# Reshaping a minibinder against the acetyltransferase YdaF

Our starting design was a 63-residue minibinder, placed against the ribosomal N-acetyltransferase YdaF from Planococcaceae.

The target: MPWVGFTKKVSDSIEFIEGTLKQFDDNNGFQAGIWYRGELAGVIGLHGINWANKSTSIGYWLGEGFRGKGLMTTACKAIIDYCFNELGLKRIEIRTATENHKSQAIPERLGFQKEGCTRSSEFLYDRYVDHYVFGLIKEDYNRLA

The starting design: MSKYLKLVIFAYSEEDIKKGKVSKEIYVEFGNFSKEEIKEAIKEINEEAKKNDLLLVIILFLR

Backbone model:
């Protein structure tokens, strides 16, 4: 599970960085590391960029001991700003499992609209889960600024 | 032949996390970047952040 319920070890940081450099070379988005008090706390990044439509989706995870401190909301806001202002995108999605209320709270705080539910859209460990689709378009972003 | 790496760094004090405002944005470019140089850069960035009471550091890895 790349984005949910997962603690990454320090040794994984190098492999993570190498992956994000390859993703950027392919013009397919990027990843970012989140450090809290010098420790790798989590990751946030783009699953890919559809340049024809100028759209992307954000994925993220935060280690168990780093939750509840506002870290991921802060990181998401930085990535959203970068996507709209530096990359010139039109639409950002966040997809979250319907049972993952902590992940859902982030797009809700940031003014995303819950646009629907995709049923059985991910095989996770030993079962399929549904996802809510949260969307934010550039017009909404400009209105919230 | 040289490989450039651009880092976009957002750094936040405890108060900035509450407000959602960045305290520091830094752009760094490197040529001929190795795994060891990347590890050292991350360490140096976080050490500098600590000196300035910046608790949260977000590093985007770009080319």
């Amino acid at each position: 599970m790349p984005w949910v319920g997962f603690t990454k070890k320090v040794s994984d940081s190098i492999e993570f960085i190498e992956g994000t450099l390859k993703q950027f070379d392919d013009n397919n988005g990027f990843q970012a590391g989140i450090w809290y008090r010098g420790e790798l706390a989590g990751v946030i990044g783009l699953h890919g960029i559809n340049w024809a439509n100028k759209s992307t989706s954000i994925g993220y995870w935060l280690g168990e001991g780093f939750r509840g401190k506002g870290l991921m909301t802060t990181a998401c806001k930085a990535i959203i700003d970068y996507c709209f202002n530096e990359l010139g995108l039109k639409r950002i999605e966040i997809r979250t499992a319907t049972e993952n209320h902590k992940s859902q709270a982030i797009p809700e705080r940031l003014g995303f609209q819950k646009e629907g539910c995709t049923r059985s859209s991910e095989f996770l460990y030993d079962r399929y889960v549904d996802h809510y689709v949260f969307g934010l378009i550039k017009e909404d972003y400009n209105r919230l600024a | 032949m040289s490989k450039y790496l651009k880092l976009v760094i957002f750094a936040y004090s405890e108060e900035d996390i509450k407000k959602g405002k960045v305290s520091k944005e830094i752009y760094v470019e490197f040529g001929n970047f190795s795994k060891e140089e990347i590890k050292e850069a991350i360490k140096e960035i976080n050490e500098e952040a600590k000196k300035n009471d910046l608790l949260l550091v977000i590093i985007l890895f770009l080319r």

Every structure and outcome here came from computer predictions, not from measurement.

The binder's third strand lay alongside the target's sheet, with backbone hydrogen bonds from L55, V57 and I59 to target R37, W35 and G33. On that strand, L60 and L62 met target F30 and Y82, while F61 reached target F16, I17, T20 and W35. The binder's second helix covered target I14, I17 and W35, and its first strand touched target L21, T74 and A78.

We will compare each trial with the baseline, the best design up to that point. Mutations are always in the binder, and target residues are labelled as such.

## Trial 1: L55->D

Upon L55->D, the complex was predicted to form more readily. Leucine, on the third strand, had rested against target Y36 and R37. Aspartate kept the backbone hydrogen bond to target R37 and added a salt bridge, while binder E14 gained a hydrogen bond to target Y36 and its own salt bridge to that arginine. A polar side chain may suit this charged edge better than a greasy one. This became the baseline.

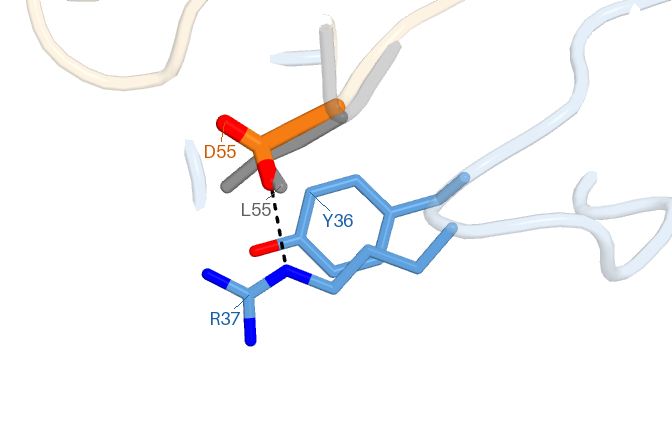
L55->D beside target Y36 and R37, with the old side chain gray, the new one orange and target residues blue. Throughout, dashed lines are the polar contacts of just the one model drawn; the text follows the consensus of the predictions, so the two can differ.

## Trial 2: L5->V + I38->F

Here we modelled L5->V + I38->F, which appeared to impair binding. On the first strand, valine touched target L21 as leucine had. On the second helix, I38 had no consistent contact in this baseline, and phenylalanine reached target I17. That added contact brought no net benefit, though neither mutation could be blamed alone.

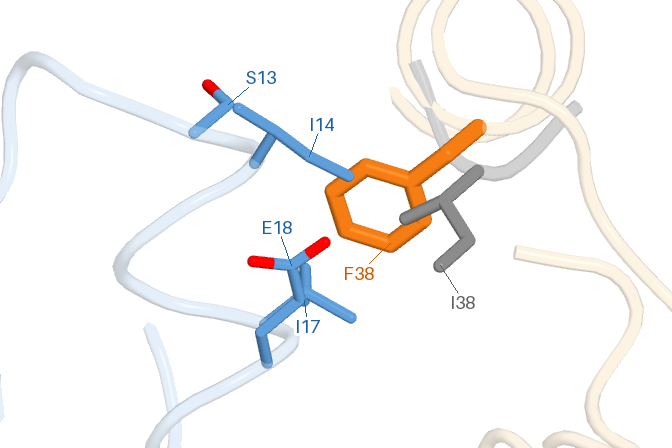
I38->F with target S13, I14, I17 and E18.

## Trial 3: K35->H + V57->M

The K35->H + V57->M variant looked like a far worse predicted binder than the baseline, with no reliable placement on the target. K35 had lain against target I14 and E18, and V57 had paired its backbone with target W35. Methionine favors strands less than valine does, which may have mattered, but so might losing the lysine.

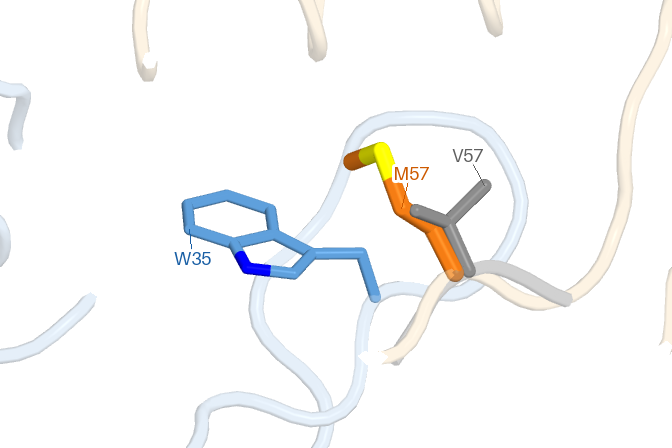
V57->M beside target W35.

## Trial 4: I9->L

Our model estimated that I9->L diminished binding. Neither side chain made lasting contact with the target from this first-strand position, although binder K39 lost touch with target I14. The contacts explained little; perhaps isoleucine's branching supported the binder's own sheet.

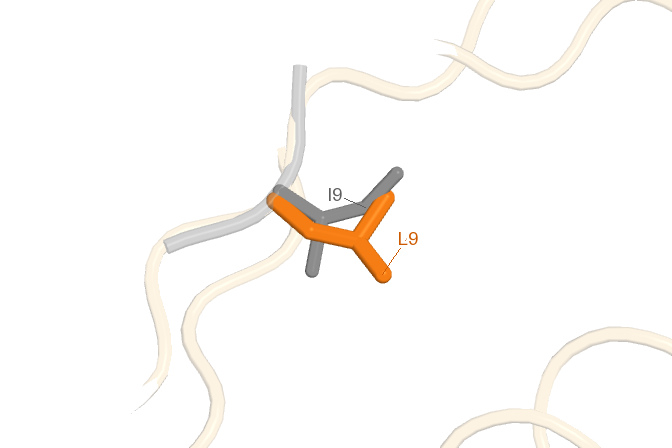
I9->L, with no target residue close enough to draw.

## Trial 5: Y12->N + N46->F

With Y12->N + N46->F, the complex was predicted to form far less readily, and its arrangement became uncertain. Y12 had leaned on target T74, and N46, on the second helix, on target W35 and G38. Removing one aromatic ring could have cost support, or adding the other could have caused crowding.

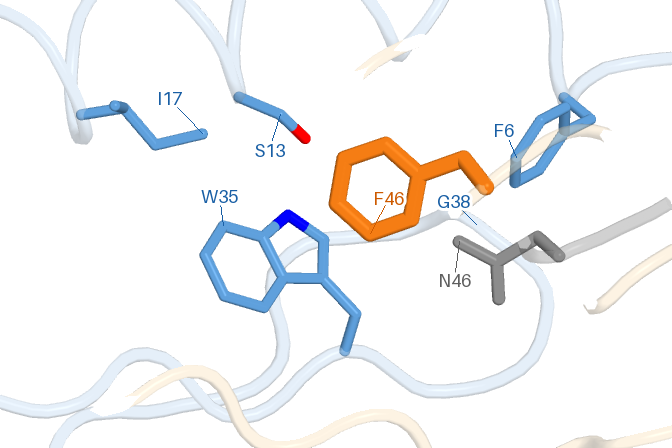
N46->F with target F6, S13, I17, W35 and G38.

## Trial 6: I17->L + L60->P

Modelled next was I17->L + L60->P, which appeared to impair binding severely and left no trustworthy docking. Binder I17, on the first helix, had touched target G70, while L60 had nestled among target F30, A32, I79 and Y82. Proline lacks a backbone NH and distorts strands, making it the likelier culprit, though it was never tried alone.

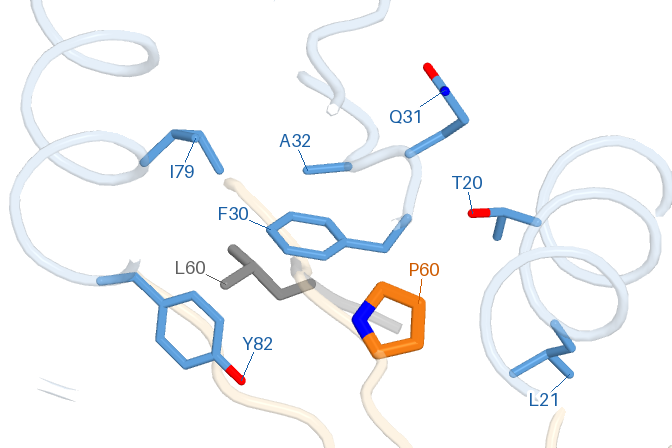
L60->P among target F30, A32, I79 and Y82.

## Trial 7: R63->Q

In the predictions, R63->Q looked neither better nor worse than the baseline. The terminal arginine had formed a salt bridge with target D25, whereas glutamine held no regular contact. That charge pair seemed dispensable, and we kept the baseline.

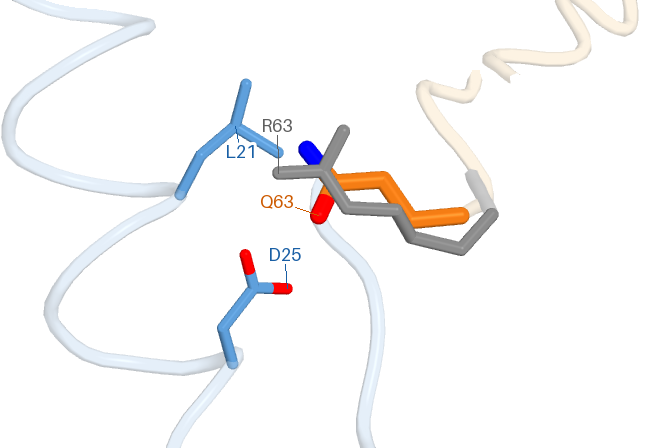
R63->Q near target L21 and D25.

## Trial 8: F61->I

We estimated computationally that F61->I left binding about unchanged. Phenylalanine had contacted target I17 and W35, with a backbone hydrogen bond to target Q31. Isoleucine instead settled against target F16 and T20. Another sizeable hydrophobic group could apparently serve on this stretch of the third strand, but it was not adopted.

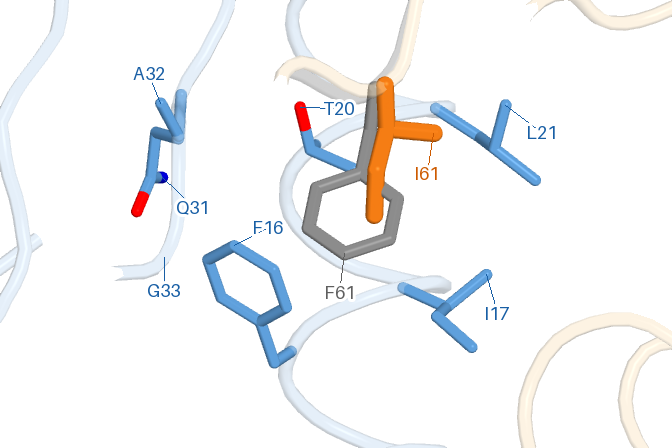
F61->I with target F16, I17, T20 and Q31.

## Trial 9: K39->W + V57->S

After K39->W + V57->S, the predicted complex formed far less readily, without a dependable binding position. K39 had reached target I14 from the second helix, and V57 had bonded to the backbone of target W35. Tryptophan might have crowded the helices, or serine weakened the strand. Both replacements of V57 had now accompanied large losses, though always alongside another mutation.

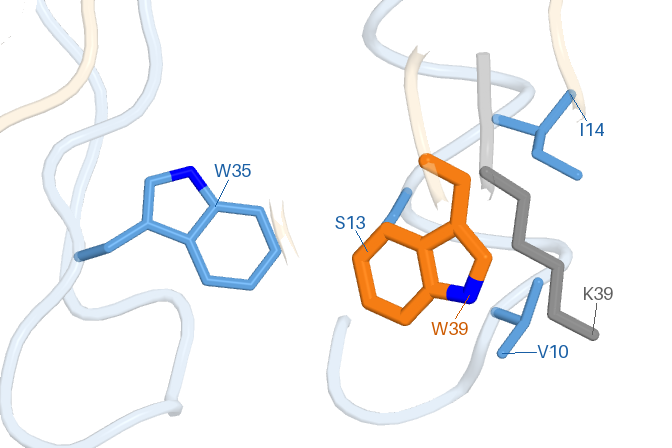
K39->W with target V10, S13, I14 and W35.

## Trial 10: R63->H

When modelled, R63->H appeared to leave binding unaffected. Histidine exchanged the salt bridge with target D25 for contact with target F24, while binder K35 and F61 slipped from target I14 and I17, respectively. The chain's end again seemed tolerant, and the baseline stood.

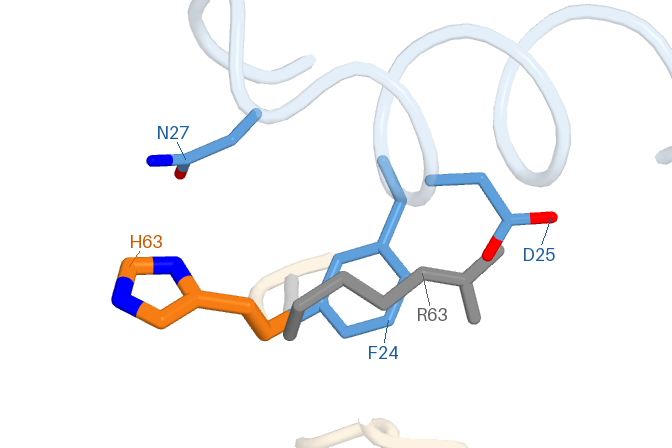
R63->H near target F24, D25 and N27.

## Trial 11: K6->M

The K6->M variant looked like a weaker predicted binder. Lysine, on the first strand, had made no persistent contact, and methionine only grazed target Y82. The binder shifted, and F61 lost target W35. The new side chain may have disturbed the fit while offering little in return.

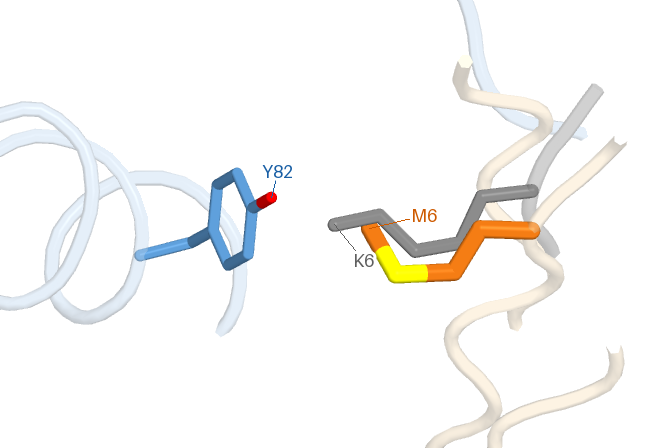
K6->M near target Y82.

## Trial 12: F61->S

Our model estimated that F61->S weakened binding. Serine still touched target I17, but the contact with target W35 and the backbone bond to target Q31 disappeared. Binder F10 gained target Y82, while binder E25 came near the like-charged target E86. Since isoleucine had been tolerated, the likely problem was lost hydrophobic bulk.

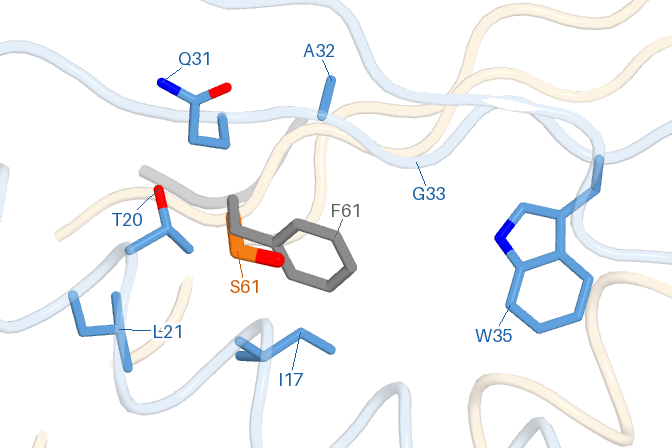
F61->S with target I17, T20, Q31 and W35.

## Trial 13: I38->M

Upon I38->M, the complex was expected to form less readily. Methionine reached target I17, where isoleucine had no stable contact, but binder F61 lost its backbone bond to target Q31. As with phenylalanine earlier, a longer reach from this helix may have unsettled the neighboring interface.

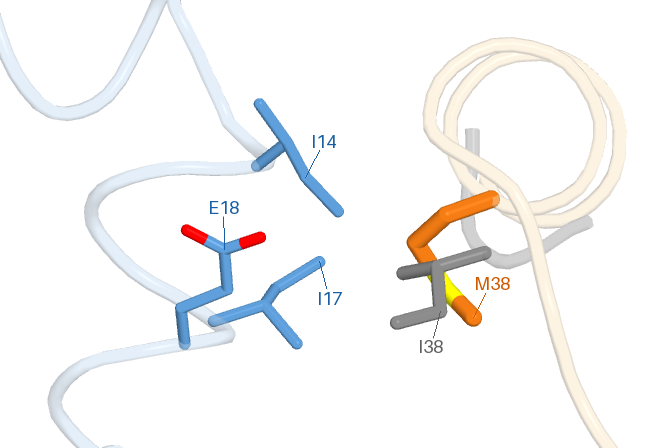
I38->M with target I14, I17 and E18.

## Trial 14: I38->F + D55->L

Modelling I38->F + D55->L suggested impaired binding. Phenylalanine again met target I17. Restoring leucine preserved the backbone bond to target R37 but removed the salt bridge, and binder E14 lost its polar links to target Y36 and R37. Undoing the first trial's gain plausibly contributed, although phenylalanine might have too.

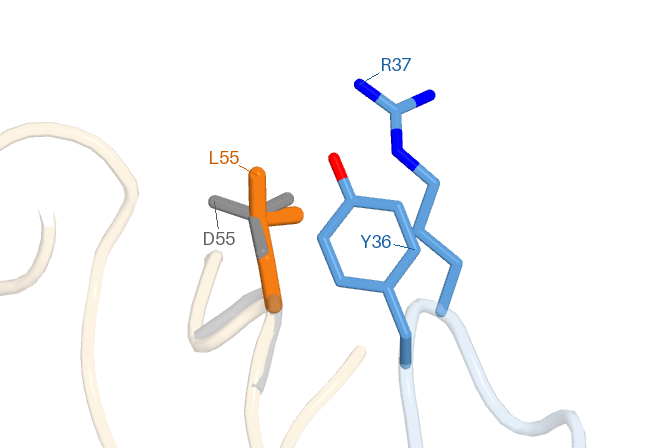
D55->L beside target Y36 and R37.

## Trial 15: I42->V + N46->L

The I42->V + N46->L variant looked like a better predicted binder than the baseline. Both positions lay on the second helix, against target W35. Valine kept that contact and added target I17; leucine kept it and gave up target G38.

Elsewhere, binder L5 gained target F24, and K35 and I38 gained target L21, while K35 lost target I14 and F61 lost target W35. A smaller residue at 42 and a nonpolar one at 46 may together have seated the helix better over the tryptophan. Both mutations joined D55 in the new baseline.

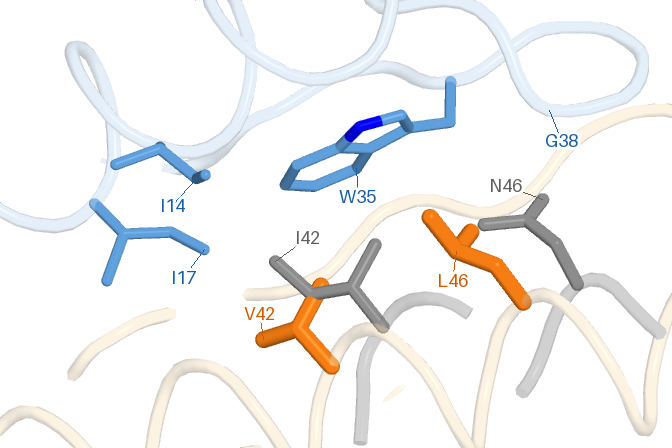
I42->V + N46->L with target I14, I17, W35 and G38.

## Trial 16: L5->V + L46->I

By our model's estimate, L5->V + L46->I reduced binding. Valine touched target L21 instead of target F24, while isoleucine retained target W35 and added target G38. Binder F61 regained target W35, but K3 lost a salt bridge with target D25, and K35 and I38 left target L21. Some contacts gained with the new baseline had thus come undone.

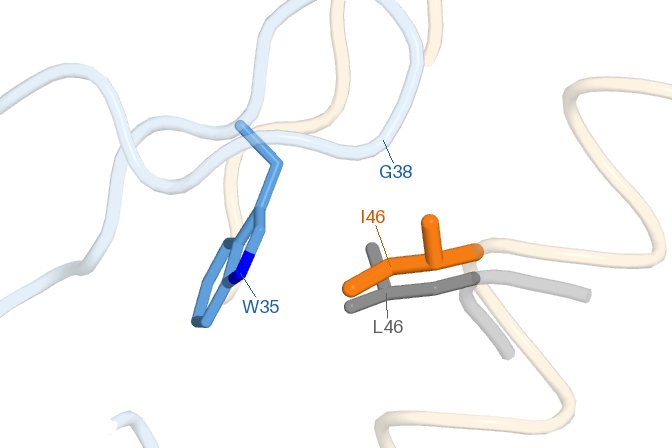
L46->I beside target W35 and G38.

## Trial 17: L62->I + R63->E

With L62->I + R63->E, the complex was predicted to form less readily. Isoleucine preserved leucine's contacts with target F30 and Y82. Arginine had now been resting on target F24 and hydrogen bonding to the backbones of target F24 and N27; glutamate did neither. A negative charge near target D25 may have been unfavorable, but the altered shape at 62 could also have mattered.

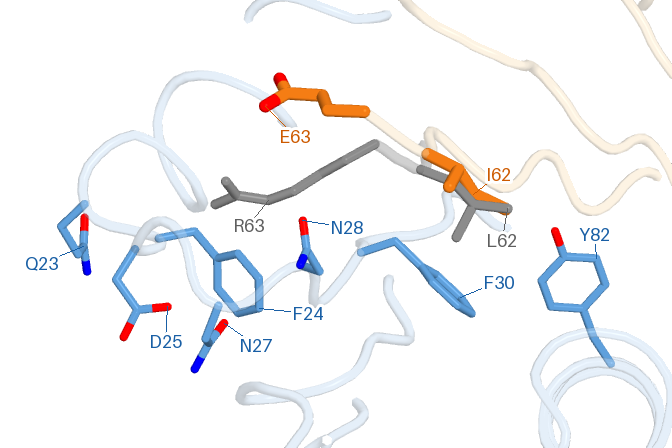
L62->I + R63->E with target F24, D25, N27, F30 and Y82.

## Trial 18: D55->K + R63->N

As modelled, D55->K + R63->N appeared to leave binding about the same. Lysine lost the salt bridge to target R37 but kept the backbone bond and the contacts with target Y36 and R37. Asparagine stayed against target F24 without arginine's hydrogen bonds. Unless the mutations offset each other, position 55 did not need a negative charge. The baseline stayed.

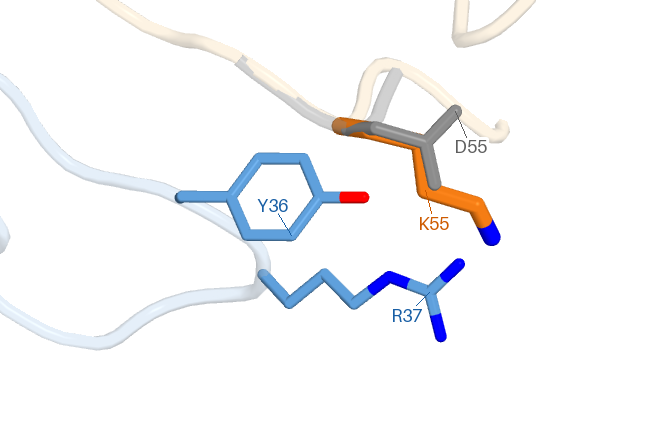
D55->K beside target Y36 and R37.

## Trial 19: L46->I

On its own, L46->I looked like neither a better nor a worse predicted binder. Isoleucine covered target W35, as leucine had, and also touched target G38. Either aliphatic residue seemed adequate, which pointed to L5->V as the likelier source of the loss in trial 16. We retained leucine.

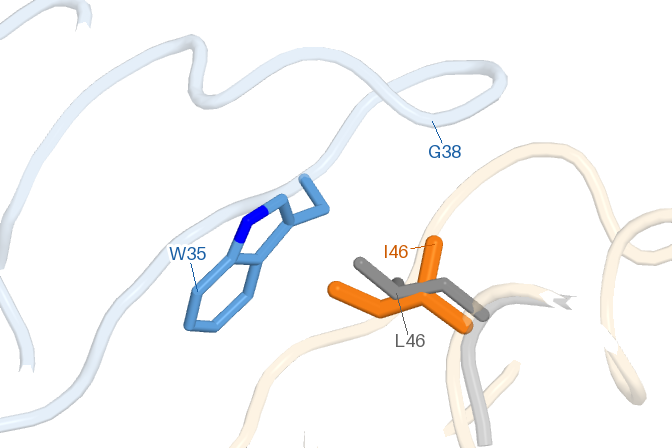
L46->I with target W35 and G38.

## The final design and what the target wants

The best design came from trial 15 and carried I42->V + N46->L + L55->D. It was predicted to bind better than the start, with a confidently modelled interface.

Its sequence: MSKYLKLVIFAYSEEDIKKGKVSKEIYVEFGNFSKEEIKEAVKEILEEAKKNDLDLVIILFLR

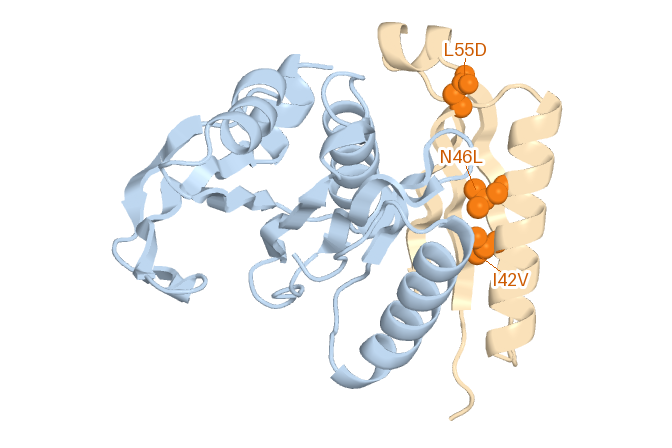
The whole final complex, with the target pale blue, the binder pale orange and side chains that differ from the start as orange spheres.

The predictions favored a binder that extended the target's sheet, with backbone bonds from positions 55, 57, 59 and 61 to target R37, W35, G33 and Q31. Along that strand, the best design kept valine at 57 and leucines at 60 and 62, facing target F30 and Y82. Position 61 wanted a substantial hydrophobic group, phenylalanine or isoleucine. At 55, beside target R37, aspartate was preferred to leucine, though its salt bridge seemed optional.

Over target W35, the predictions favored valine at 42 paired with leucine or isoleucine at 46. They also supported keeping L5 against target F24, along with K6, I9 and I38. Position 63 accepted several polar residues.

The changes to avoid were serine at 61, methionine at 6 or 38, and leucine at 9. On less direct evidence from paired mutations, the predictions also discouraged proline at 60, replacing V57, shortening L5, aromatic residues at 38, 39 or 46, and glutamate at 63.